# Nanobody designs against a bacterial TfoX N-terminal domain-containing protein

Target sequence: MAPKHDGFRDFVLDQLNGLPGLTHRAMFGGYGLYCGRVFFGIIHKGRLYFKTNAATAPRYREREMKRFRPNAKQTLNTYYEVPVDVLEDAGELTIWAQQASNL

Starting nanobody, numbered sequentially along the chain: QVQLVESGGGLVQAGGSLRLSCAASGYTISTGLFGWYRQAPGKERELVAGILIEVDWIYYADSVKGRFTISRDNAKNTVYLQMNSLKPEDTAVYYCAAEFPGLGLPDYWGQGTQVTVSS

Folding the sequences together gives this model.
């Protein structure tokens, strides 16, 4: 099936318009997000996930965000859903994206 | 220069199994977006299984879930597709494809390997 317009992808890309080096690539029914050569984010089924490490993951967990589960058998342990309040604030979203891309 | 070489295709009876291999050369597969595609005569090429190596994000098309398993062996620089419970409708040319977005390389495709499932 040819790709159709993806409003959520477009919203995320617009929110991250100020992130230097942002590119995206369609994959596996969603999109991978890159900053330069660094894979840092996932758009999948209307949700946005960022890469985390031990220092940054608590910020997601305290907001009760879940890890990315692309299917029933798999969880990507270091990718957490971005909270809605962050997603809807372009300035904050960009800060969180920059942190994820620098891990 | 990156090259992908598929092997493991052949003729098999319905219900049987085959294991396809995609050996990469010119690049170590510790990163990359790998996919197994298939194209039956008169049909469009479709992604049947994929893996983003960096994070082990794995994808299966609905038509093959539970029957096919993608895996990799970094020491052998090879990606595999284990195909079980094969059906005549799985008959196709199977292609391995790779993208290396973090390296600025173009997309690469193998030449394909024929899988024929007889009833």

Every structure and binding outcome here comes from computation rather than experiment.

## 1. L52→R

Binder L52, in CDR2, rests against target F39. For the L52→R variant, we'd expect binding to be far weaker than that of the parent, the best design so far. No reliable binding pose emerges. A long, charged side chain probably suits this aromatic surface poorly.

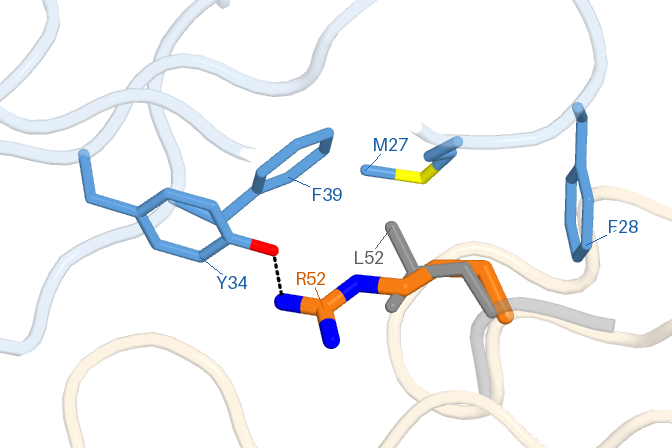
L52→R near target M27, F28, Y34 and F39, with the old side chain gray, the new one orange and target residues blue. Dashes in these pictures mark polar contacts in a single prediction; the description keeps to bonds found in a majority of the models.

## 2. L33→N and D56→N

Binder L33, in CDR1, packs against target M27 and F28, while D56, in CDR2, makes a backbone hydrogen bond with target Q74. The double variant is predicted to be a far worse binder than the parent. It cannot be placed on the target with confidence. Losing leucine's nonpolar contact is a plausible cause, but this design does not separate the edits.

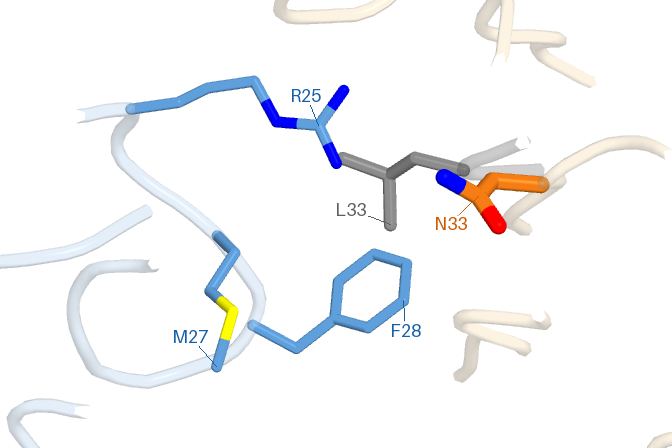
L33→N beside target R25, M27 and F28.

## 3. W57→H

CDR2 residue W57 nestles among target M27, F28, F39, I42, F68, P70 and L76. As a result of W57→H, predicted affinity drops sharply. The model finds no convincing pose. Histidine is likely too small and polar to fill this hydrophobic pocket.

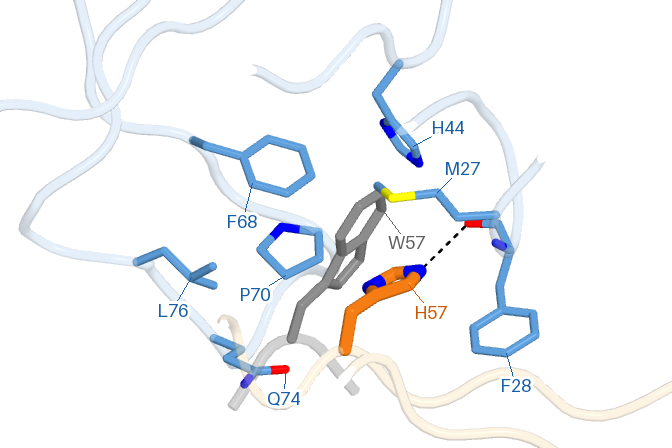
W57→H among target M27, F28, H44, F68, P70, Q74 and L76.

## 4. G50→L

G50, in CDR2, only grazes target F28. According to the prediction, the G50→L variant binds far worse than the parent. Its placement is uncertain, and there may be no room for a side chain here.

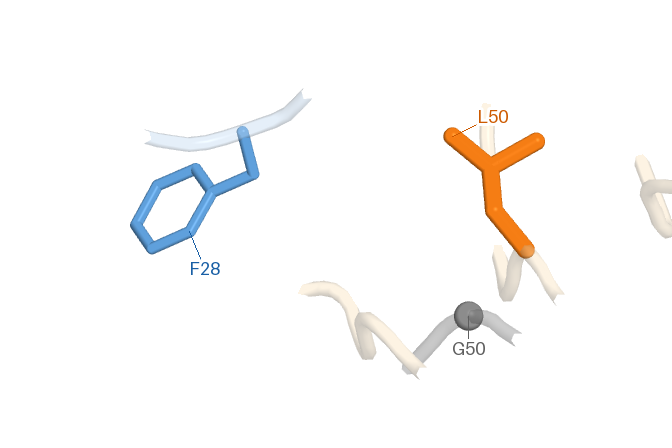
G50→L next to target F28.

## 5. I51→L

The next CDR2 residue, I51, also has only marginal contact with target F28. Predicted binding under I51→L is impaired. Leucine touches F28 just as lightly, so the contacts do not explain the loss.

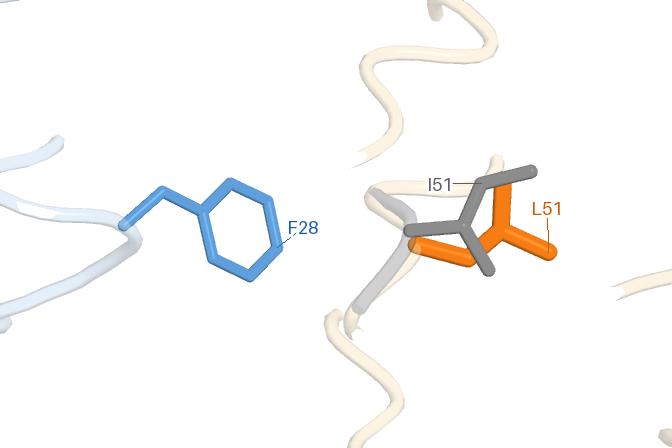
I51→L with target F28.

## 6. D56→N and L105→R

Binder D56 has its backbone hydrogen bond with target Q74, and L105, in CDR3, makes no lasting target contact. For this variant, we'd expect binding to be stronger than the parent's. N56 keeps the hydrogen bond, R105 also makes no lasting contact, and binder D107 loses its salt bridge to target R25.

These contacts do not account for the gain, and neither edit can be credited alone. Still, N56 is evidently tolerated, which points to L33→N as the problem in design 2. Both edits carry forward into the new parent.

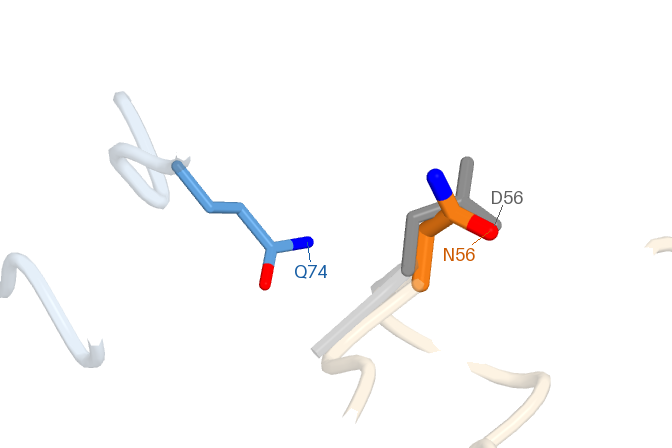
D56→N beside target Q74.

## 7. G50→H

Binder G50 sits at the fringe of target F28. The G50→H variant is modelled as a far worse binder than the parent. Histidine still only brushes F28, while binder L33 loses its packing on F28 and binder I58 loses its backbone hydrogen bond with target Q74. The added bulk seems to disturb neighboring contacts.

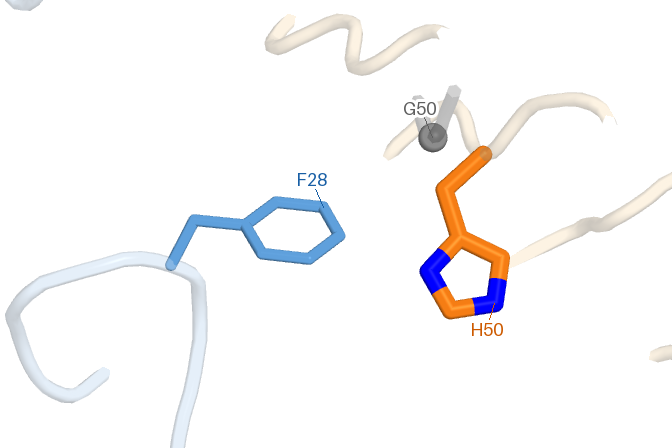
G50→H near target F28.

## 8. L33→Y

Binder L33 lies against target M27 and F28. With L33→Y, computed affinity decreases greatly. Tyrosine keeps the contact with F28 but loses M27. Its larger, rigid ring probably cannot settle against both as leucine does.

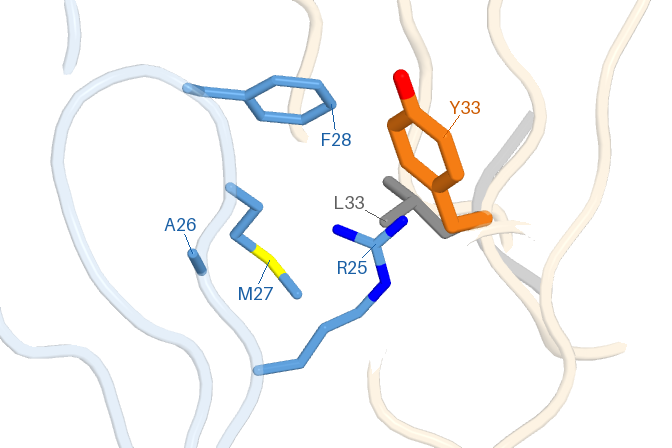
L33→Y alongside target R25, A26, M27 and F28.

## 9. Y59→R

Y59, in CDR2, packs against target F28. The prediction has the Y59→R variant binding far worse than the parent. Arginine still touches F28 and adds a hydrogen bond to its backbone. That bond apparently does not make up for replacing an aromatic ring with a flexible, charged chain.

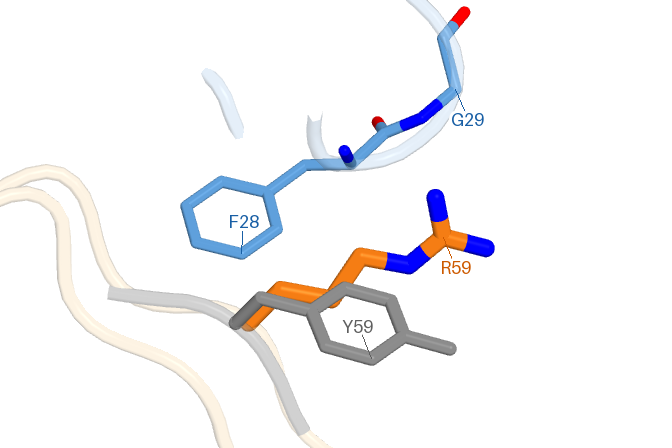
Y59→R beside target F28 and G29.

## 10. I58→L

CDR2 residue I58 forms a backbone hydrogen bond with target Q74. Modelled binding under I58→L is improved. Leucine keeps the bond and also packs against Q74. Moving the side chain's branch point outward probably lets it reach the glutamine. This design becomes the parent.

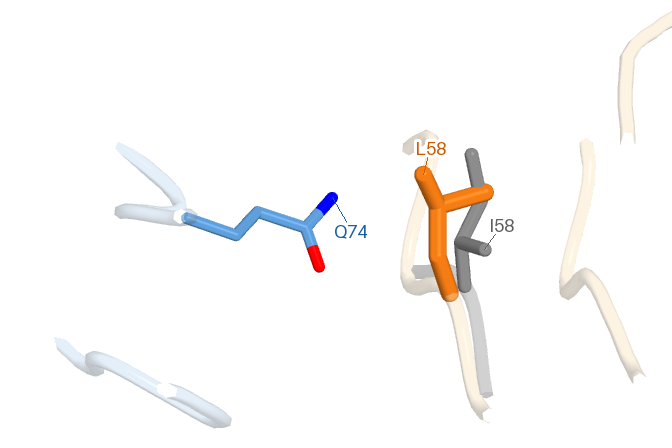
I58→L against target Q74.

## 11. G102→V and G104→A

In CDR3, G102 lightly touches target R25 and R37, and G104 makes a backbone hydrogen bond with R25. For the double variant, we'd expect binding to be weaker than the parent's. V102 packs against R37, but binder P101 loses its own contact there, and A104 no longer holds the target. The loop may need glycine's backbone freedom, though either edit could be responsible.

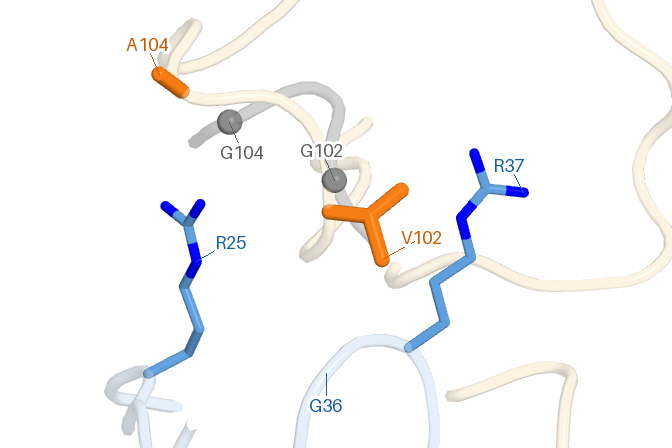
G102→V and G104→A near target R25, G36 and R37.

## 12. L33→Q

In the parent, L33 still spans target M27 and F28. The L33→Q variant is predicted to be a much poorer binder. Glutamine keeps M27 and hydrogen-bonds to the backbone of target A26, but gives up F28. Elsewhere in the binder, L52 gains contact with M27 and P101 loses target R37. Taken with the asparagine and tyrosine designs, this suggests that position 33 needs a nonpolar side chain of leucine's shape.

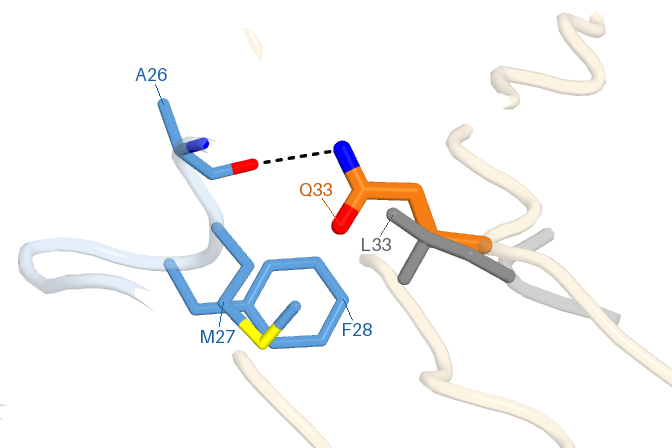
L33→Q beside target A26, M27 and F28.

## 13. W57→Y

Binder W57 now contacts target M27, F28, I42, F68 and P70. As a result of W57→Y, expected affinity falls steeply. Tyrosine keeps M27, F28 and P70 and picks up L76, but loses I42 and F68. The pose shifts, and binder V55 comes away from target F39. Like histidine, tyrosine probably lacks the breadth of tryptophan's fused rings.

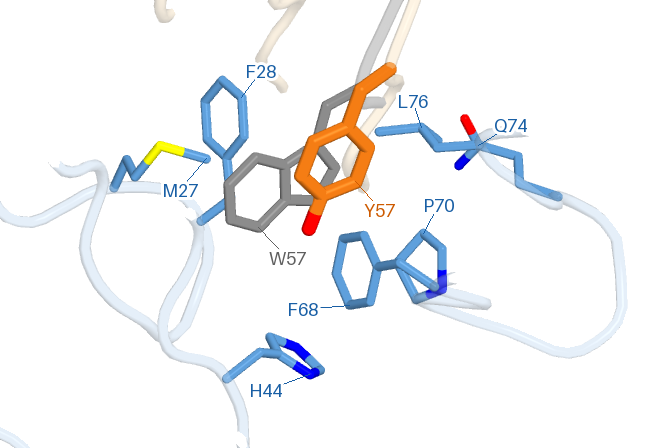
W57→Y among target M27, F28, H44, F68, P70, Q74 and L76.

## 14. G50→N

Binder G50 makes only glancing contact with target F28. According to the prediction, the G50→N variant binds much worse than the parent. Asparagine packs against F28 and binder W57 gains target F39, but binder L33 loses target M27 and binder L58 stops packing on target Q74. Nonpolar, aromatic and polar replacements all fare badly, suggesting that this position needs glycine's small size or flexibility.

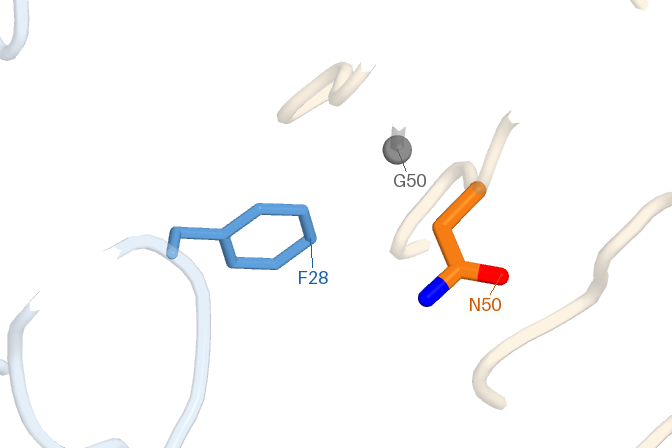
G50→N against target F28.

## 15. E99→W

E99, in CDR3, forms a salt bridge with target R25. Computed binding under E99→W is improved. Tryptophan packs against target R25 and Y34, while binder L33 gains contact with R25 and binder L52 with target M27. A broad ring can lie against both arginine and tyrosine, which may be worth more than the salt bridge it replaces. The edit joins the parent.

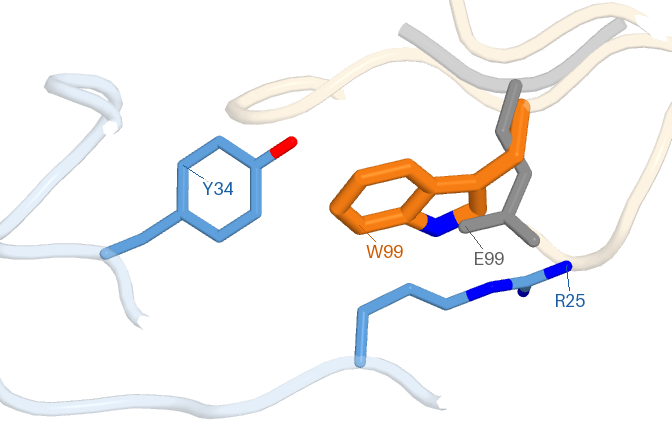
E99→W beside target R25 and Y34.

## 16. W57→Y and G102→L

Binder W57 contacts target M27, F28, I42, F68, P70 and L76, while binder G102 just reaches target R37. For this variant, we'd expect binding to be far weaker than the parent's. Y57 loses M27 and I42, L102 packs against R37, and binder N56 loses its backbone hydrogen bond with target Q74. Design 13 makes W57→Y the likely cause, while the effect of G102→L alone remains unknown.

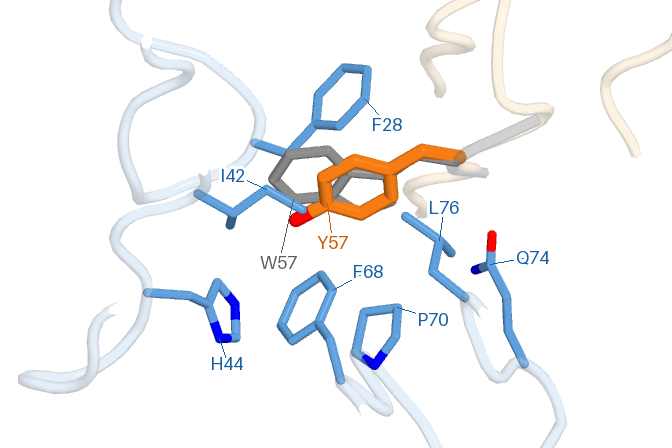
W57→Y among target F28, I42, H44, F68, P70, Q74 and L76.

## The best design

Design 15 is the best overall, carrying D56→N, I58→L, E99→W and L105→R. It is predicted to bind far better than the starting nanobody. Its interface is modelled with confidence and again includes the salt bridge from binder D107 to target R25.

Final sequence: QVQLVESGGGLVQAGGSLRLSCAASGYTISTGLFGWYRQAPGKERELVAGILIEVNWLYYADSVKGRFTISRDNAKNTVYLQMNSLKPEDTAVYYCAAWFPGLGRPDYWGQGTQVTVSS

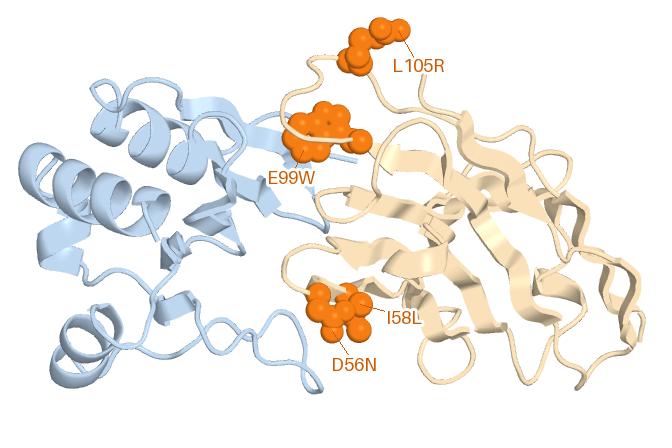
The final complex, with the target pale blue, the binder pale orange and side chains that differ from the start as orange spheres.

## What this target wants

The predictions favor a hydrophobic center built around tryptophan at binder position 57, filling the pocket of target M27, F28, I42, F68, P70 and L76. Around it, they favor leucine at 33 against target R25, M27 and F28, leucine at 52 against M27 and F39, and tyrosine at 59 against F28. Binder V55, never edited, covers target F39, L76 and Y79.

At target Q74, the favored design makes backbone hydrogen bonds through binder positions 56 and 58, with leucine at 58 adding packing. At target R25 and Y34, tryptophan at binder position 99 is preferred to glutamate. Nearby, binder P101 rests on target Y34 and R37, and D107 supplies the charge pairing with R25.

The predictions disfavor smaller rings at binder position 57, polar or bulkier replacements at 33, and arginine at 52 or 59. They support keeping G50, I51 and, less certainly, the glycines at 102 and 104. Avoid trading well-fitted packing around target F28 for a hydrogen bond, since the designs that do so are predicted to bind far worse.